A binder for this site has to reconcile two kinds of chemistry: β-strands with exposed aliphatic and aromatic side chains, and flexible stretches crowded with charge. The target is a single-stranded DNA-binding protein from a Chloroflexota bacterium, and the binder is a 115-residue nanobody.

Target sequence: MAELGVFGVGVATADPELRNVGEKQTAVCTVSLAFNRSYQNKERKWETEPCFLRAQVWGARAERMAELVKKGQPIYVCGYLKQDSWEKDGQKRVSYSITLRDFQLCQKNGKKKSADEPQPANATTAPASAPADNGDDDIPF

Starting nanobody: EVQLVESGGGLVQAGESLRLSCAASGSDVFFYREGWYRQPPGKQREGVAAIVLLDRLLYAESVKGRFAISKANAKNTVYLQMNSLRPEDTAVYYCKVSSRYRSYWGQGTQVTVSS

Co-folded model of the target and the binder:
């Protein structure tokens, strides 16, 4: 298999959109997903890195997704990366999405997890340059 | 457009508690991160606590065990419970929420811890 496999737990950023396409009226459901990577930097401060991808699922699973998934729902997804390429106004455009083989609803966390994520113990950092102003979204904590 | 209204700041003695609130109005935007930052006098703004995807909680080392972040989705409100306050916690506290394309900041609320 030469396809690029993708899997993870994402959160629906909006309600899914169900459509029927083509002469066969095949169901397709599209959902925008947010994924997040959190890690500690060299100064032992947390940084977060979001990733947003559209996903689509076909057939009976499309109808199931439209019925069960709402904005804010965590879902486990697995599938493969799909690239769409086209030209607009003489310029090449590229978009990536996930074609799902399957998805499963994850239970929303009804209890807050402990305030502590696993973090390294007390690390002493040499005085570094103050963190640069990275704009609004890059301030670690 | 999202607007954030912070409340709950003030002047307190060391060892006391405060609870900050940040209400988001008119928001239909998905936020992948909701949190609190602070700017101590004469220092750069720094992160304090955040709720990220899957309700994972992140804390700065200096506040772990003393501060607790939470949210009430029905009220679109994020809270910061600050216990065992120290003079070093004196700062302007800012609420921040982040969407795919931009972040929104509150105007800030002053917290002053005297000893």
């Amino acid at each position: 298999m030469a396809e690029l496999g993708v899997f993870g737990v994402g959160v629906a950023t909006a309600d899914p959109e169900l459509r029927n396409v083509g002469e066969k009226q095949t169901a397709v459901c599209t959902v925008s997903l947010a994924f997040n990577r959190s890690y500690q930097n060299k100064e032992r401060k947390w940084e977060t890195e979001p990733c947003f991808l559209r996903a689509q699922v076909w057939g009976a699973r499309a109808e199931r997704m439209a019925e069960l998934v709402k904005k804010g729902q965590p879902i486990y997804v697995c599938g493969y990366l799909k690239q769409d390429s086209w030209e607009k106004d003489g310029q090449k455009r590229v978009s990536y999405s996930i074609t799902l083989r399957d998805f499963q609803l994850c239970q929303k966390n009804g209890k807050k997890k402990s305030a502590d994520e696993p973090q390294p113990a007390n690390a002493t950092t040499a005085p570094a340059s103050a963190p640069a102003d990275n704009g609004d979204d890059d301030i670690p904590f | 457009e999202v607007q954030l209204v912070e409340s709950g700041g003030g002047l307190v003695q060391a060892g006391e508690s405060l609870r900050l609130s940040c209400a988001a109005s008119g928001s239909d935007v998905f936020f992948y991160r909701e949190g609190w930052y602070r700017q101590p006098p004469g220092k750069q703004r720094e992160g304090v606590a955040a709720i990220v995807l899957l309700d994972r909680l992140l804390y700065a080392e200096s506040v772990k065990g003393r501060f607790a972040i939470s949210k009430a989705n029905a009220k679109n409100t994020v809270y910061l419970q600050m216990n065992s306050l120290r003079p070093e916690d004196t700062a302007v506290y800012y609420c921040k929420v982040s969407s795919r394309y931009r972040s929104y900041w509150g105007q800030g609320t002053q917290v002053t811890v005297s000893s």

Numbering is sequential along each chain and follows no antibody scheme. All structures and binding effects here are computed, not measured. Each round edits the best design so far, the incumbent, and is judged against it.

Round 1 is Y32L/R56N. The binder's Tyr32, in CDR1, rests on the target's Pro50 and Phe52, while Arg56, in CDR2, only grazes Ser38 and Trp46. Upon these edits, the complex is predicted to form far less readily. No reliable pose emerges, so the new contacts are unknown. Losing a ring that suits proline and phenylalanine is a plausible cause, but the two edits cannot be separated.

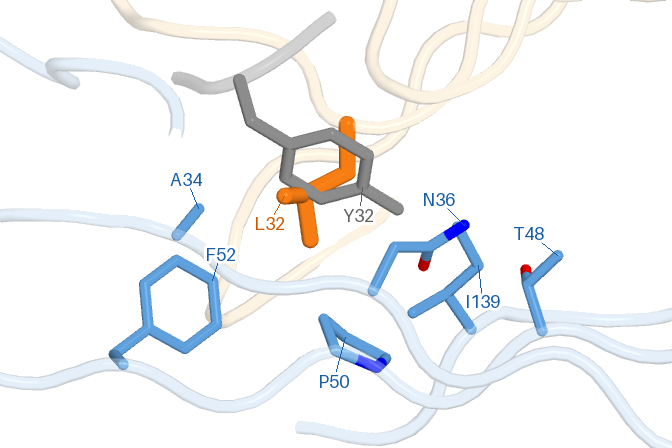
Y32L near the target's Pro50 and Phe52, with the old side chain gray, the new one orange and target residues blue. Dashes in these pictures mark polar contacts in a single prediction; only those that persist from model to model count as bonds in the text.

Round 2 tries L58N/Y59M in CDR2. Leu58 lies against the target's Trp46, which Tyr59 just brushes. The sequence containing both is predicted to bind far more loosely. Again there is no trustworthy pose. An amide is probably a poor substitute for leucine against an indole, though Met59 may share the blame.

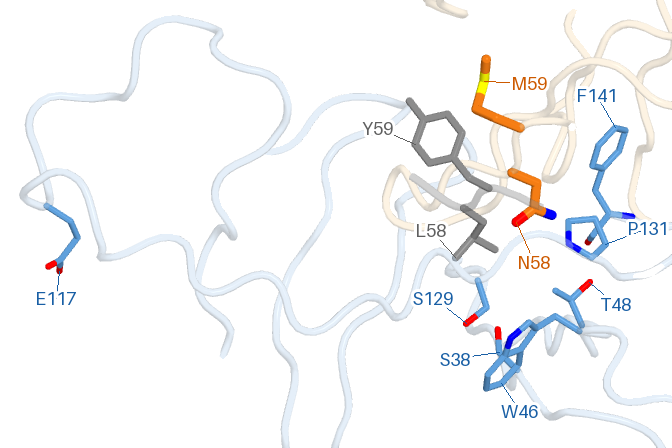
L58N/Y59M with the target's Ser38, Trp46, Thr48 and Phe141.

Round 3 brings L57D/R100E. Leu57, in CDR2, hardly reaches the target's Lys113, and Arg100, in CDR3, leans on Phe52. With these edits, the binder likely ranks above the incumbent, and both are carried forward. Asp57 forms a salt bridge with Lys111, while Glu100 keeps the Phe52 contact. In the shifted pose, the binder's Val52 meets Thr48, Leu54 meets Gly10, and Leu53 trades packing on Asn36 for a backbone hydrogen bond to it. An acid beside a lysine-rich loop makes sense, but the credit belongs to the pair.

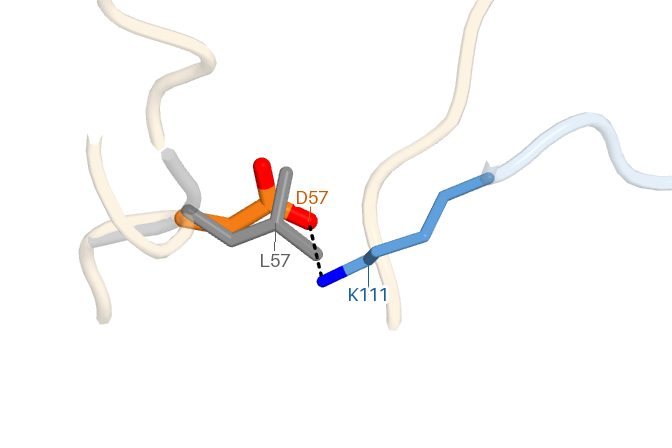
L57D and the target's Lys111, with the old binder laid onto the new pose.

Round 4 is A50Y, at a CDR2 alanine that touches the target's C-terminal Phe141. With it applied, binding is presumably reduced. Tyr50 finds no steady partner, the pose moves, and the binder's framework Tyr37 loses Phe141 too. The small alanine may leave room that the target's ring needs.

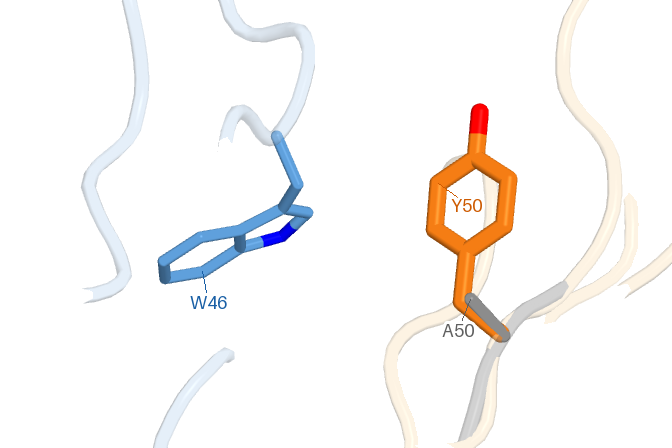
A50Y and the target's Trp46, with the old binder laid onto the new pose.

Round 5 tests L53N. Leu53, in CDR2, covers the target's Val11 and Ala34 and hydrogen-bonds to Asn36 through the backbone. Upon this edit, the complex is expected to form much less readily. Asn53 keeps Val11 and the hydrogen bond but gives up Ala34. As the pose shifts, the binder's Val52 gains Asn36 and Phe30 loses Lys71. A polar amide probably gets little return on shedding its water over this nonpolar patch.

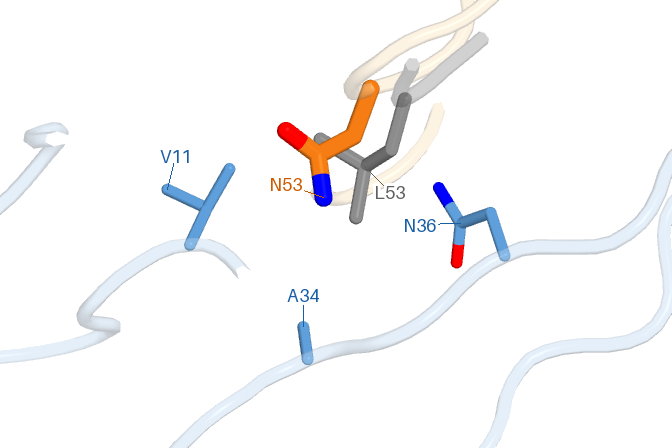
L53N with the target's Val11, Ala34 and Asn36.

Round 6 takes A50F, again replacing the alanine against the target's Phe141. The sequence containing it is modelled as binding more loosely. Phe50 does reach Phe141, and Leu53 regains packing on Asn36, but the binder's Tyr37 loses Phe141 once more. Since both aromatics cost that contact, bulk is a likelier problem than tyrosine's hydroxyl.

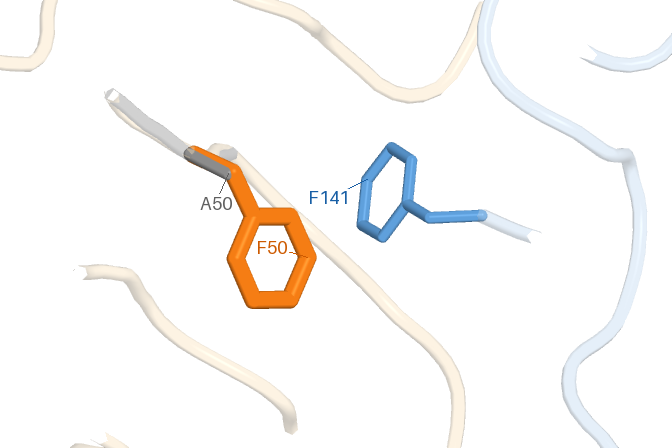
A50F and the target's Phe141, with the old binder laid onto the new pose.

Round 7 is S99D, at a CDR3 serine with no consistent target contact. With this edit, the binder likely ranks below the incumbent. Asp99 has no steady partner either, and a shift in pose lets Leu53 pack on the target's Asn36. These contacts do not explain the drop.

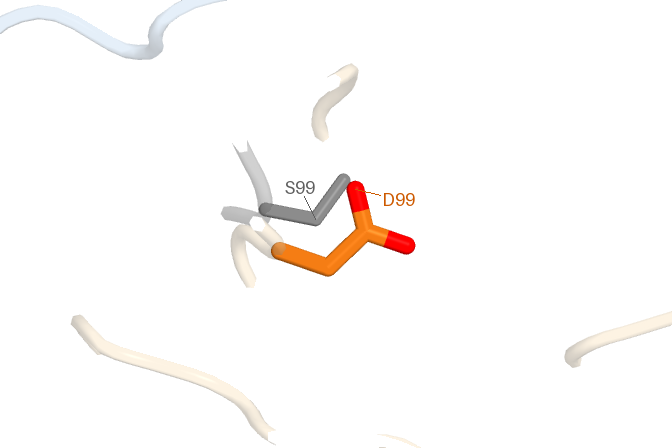
S99D, with the old binder laid onto the new pose and no target residue near enough to draw.

Round 8 tries D57Y, at the aspartate paired with the target's Lys111. With it applied, binding is presumably much reduced. Tyr57 makes no lasting contact. Leu53 swaps its hydrogen bond to Asn36 for packing, Leu54 leaves Gly10, and the binder's Asp55 loses a hydrogen bond to Ser38. The salt bridge may help seat all of CDR2, although tyrosine's size could matter too.

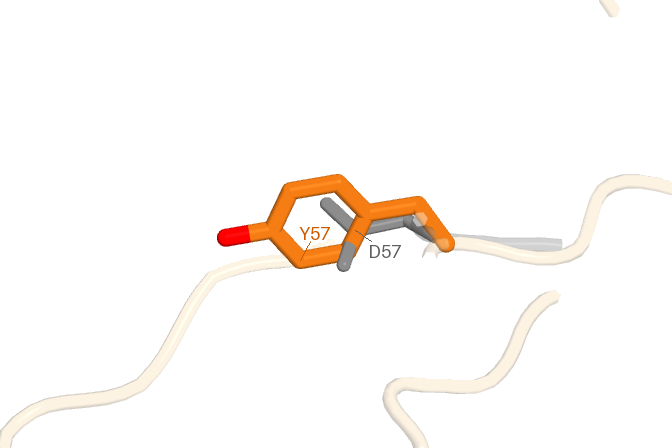
D57Y, with the old binder laid onto the new pose and no target residue close enough to show.

Round 9 brings F30P. Phe30, in CDR1, spreads over the target's Val11, Thr13, Ala34 and Lys71. Upon this edit, the complex is predicted to form far less readily. The variant has no dependable pose. Proline removes a broad nonpolar face and constrains the loop backbone, and either could be responsible.

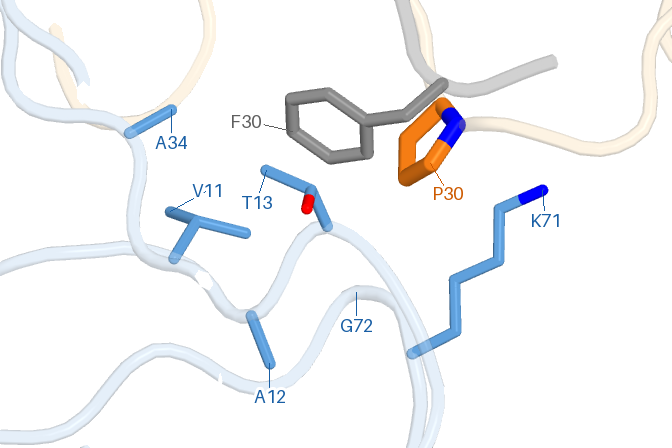
F30P laid onto the earlier design's pose, with the target's Val11, Thr13, Ala34 and Lys71.

Round 10 is R33L in CDR1. Arg33 hydrogen-bonds to the target's Thr48 and forms a salt bridge with Asp138. The sequence containing this edit is predicted to bind more tightly and becomes the incumbent. Leu33 gives up both polar links and packs on Phe141, while the adjusted pose brings the binder's Arg56 against Trp46. Shielding that phenyl ring apparently outweighs polar interactions that must compete with water.

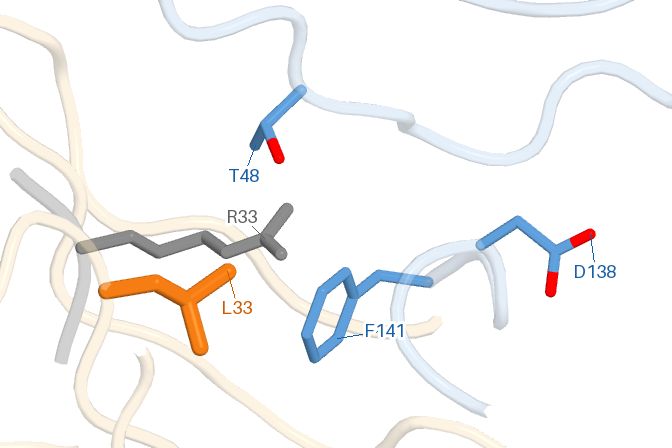
R33L with the target's Thr48, Asp138 and Phe141.

Round 11 tests F30N/L54I. Phe30 still covers the target's Val11, Thr13, Ala34 and Lys71, and Leu54, in CDR2, sits on Val9, Gly10, Val11 and Pro74. With these edits, the binder likely ranks far below the incumbent. No convincing pose is found. The result echoes F30P and fits a need for the ring, but the effect of Ile54 alone is unknown.

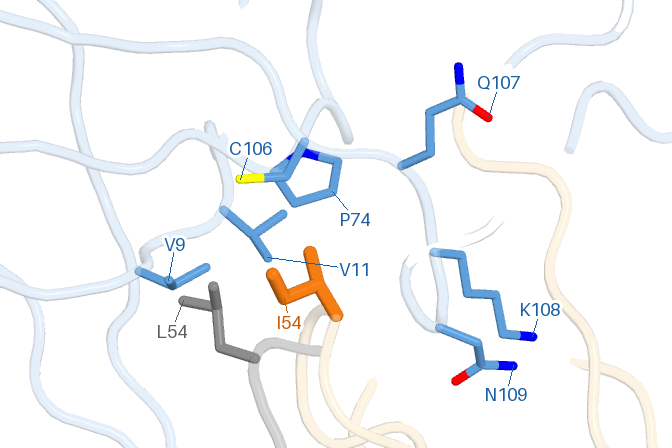
L54I with the target's Val9, Val11 and Pro74.

Round 12 takes Y104V, at a CDR3 tyrosine without a steady target partner. With it applied, binding is presumably maintained, and the incumbent stays. Val104 also lacks a partner. The pose shifts, so that the binder's Trp105 gains Ile139 while Lys96 loses its salt bridge to Asp137. Those changes may roughly cancel.

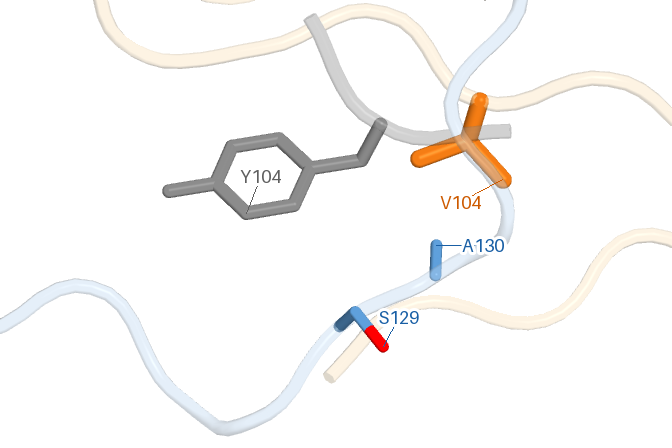
Y104V with the target's Ser129 and Ala130.

Round 13 is L53I. In the current incumbent, Leu53 packs against the target's Val11, Ala34, Phe35 and Asn36. Upon this edit, the complex is expected to form more readily, so Ile53 is kept. It touches the same residues and restores the backbone hydrogen bond to Asn36, though the binder's Val52 leaves Thr48 and Leu54 leaves Pro74. Unlike asparagine, isoleucine preserves the nonpolar cover, and its β-branch may favor a backbone conformation suited to that bond.

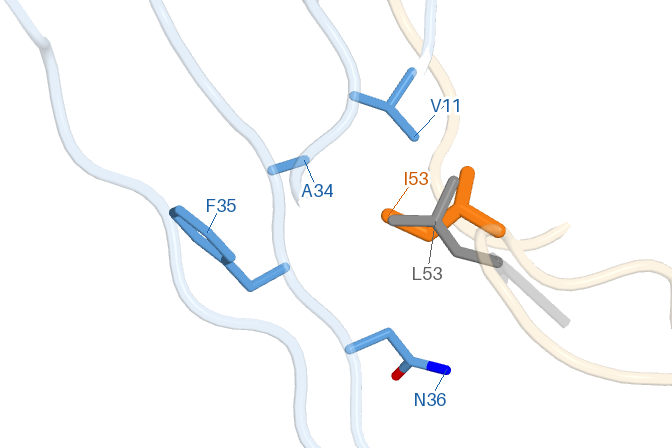
L53I with the target's Val11, Ala34, Phe35 and Asn36.

Round 14 tries I51Q, at a CDR2 isoleucine that only skims the target's Lys113. The sequence containing it is predicted to bind far more loosely. The binder adopts a different pose, with Gln51 just brushing Asn36. So little direct contact cannot explain the loss. Residue 51 usually points into a nanobody's core, so glutamine may unsettle the loop.

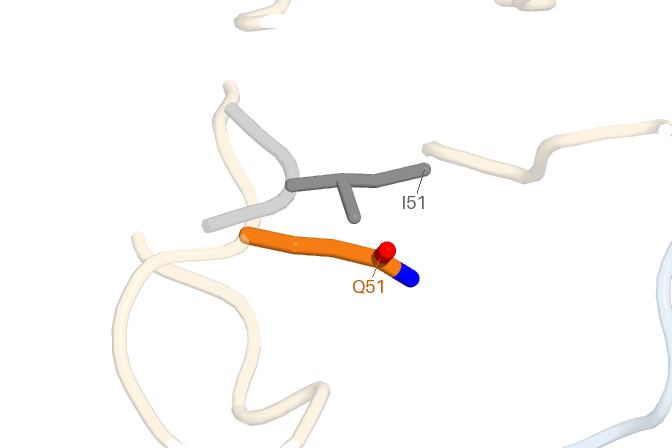
I51Q, with the old binder laid onto the new pose and no target residue within drawing range.

Round 15 brings L33N/Y59S. Leu33 rests on the target's Phe141, and Tyr59 lightly touches Trp46 and Phe141. With these edits, the binder likely ranks well below the incumbent. Asn33 hydrogen-bonds to Thr48, as arginine did, and Ser59 has no steady contact. In the shifted pose, the binder's Ala50 loses Phe141, Ile53 loses Phe35, and Asp28 loses its backbone hydrogen bond to Lys71. Stripping nonpolar cover from Phe141 is a reasonable explanation, though neither edit is isolated.

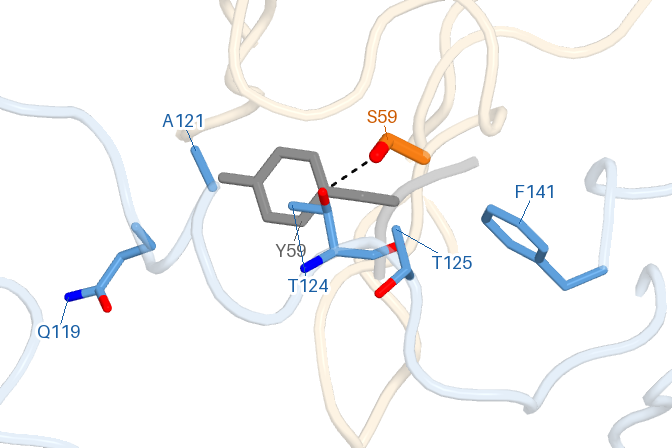
Y59S with the target's Thr124, Thr125 and Phe141.

The best design overall carries R33L/L53I/L57D/R100E. It is predicted to bind far better than the starting nanobody, with a confidently modelled interface.

Final sequence: EVQLVESGGGLVQAGESLRLSCAASGSDVFFYLEGWYRQPPGKQREGVAAIVILDRDLYAESVKGRFAISKANAKNTVYLQMNSLRPEDTAVYYCKVSSEYRSYWGQGTQVTVSS

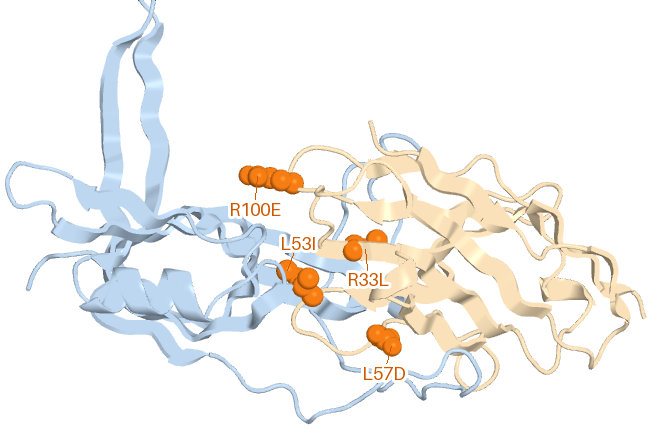
The whole final complex, with the target pale blue, the binder pale orange and side chains that differ from the start as orange spheres.

For this target, the predictions favor nonpolar cover over the strands. The binder's Phe30, Ile53 and Leu54 converge on the target's Val11, with isoleucine preferred to leucine at 53, where the backbone also bonds to Asn36. Binder Tyr32 on Pro50 and Phe52, and Leu58 on Trp46, look worth keeping, although each was changed only in a pair.

At the target's tail, the predictions favor a nonpolar side chain at binder position 33 and a small one at 50, letting Phe141 sit against Leu33, Ala50 and Tyr37, while Tyr37 and Arg45 hold Ile139. They also favor an acid at 57 facing the target's lysine-rich loop, where its partner in the final model is Lys113. Position 104 tolerates valine. The changes to avoid, by these predictions, are aromatics at 50, tyrosine at 57, proline at 30, aspartate at 99, and polar amides in place of the aliphatic residues at 51 and 53.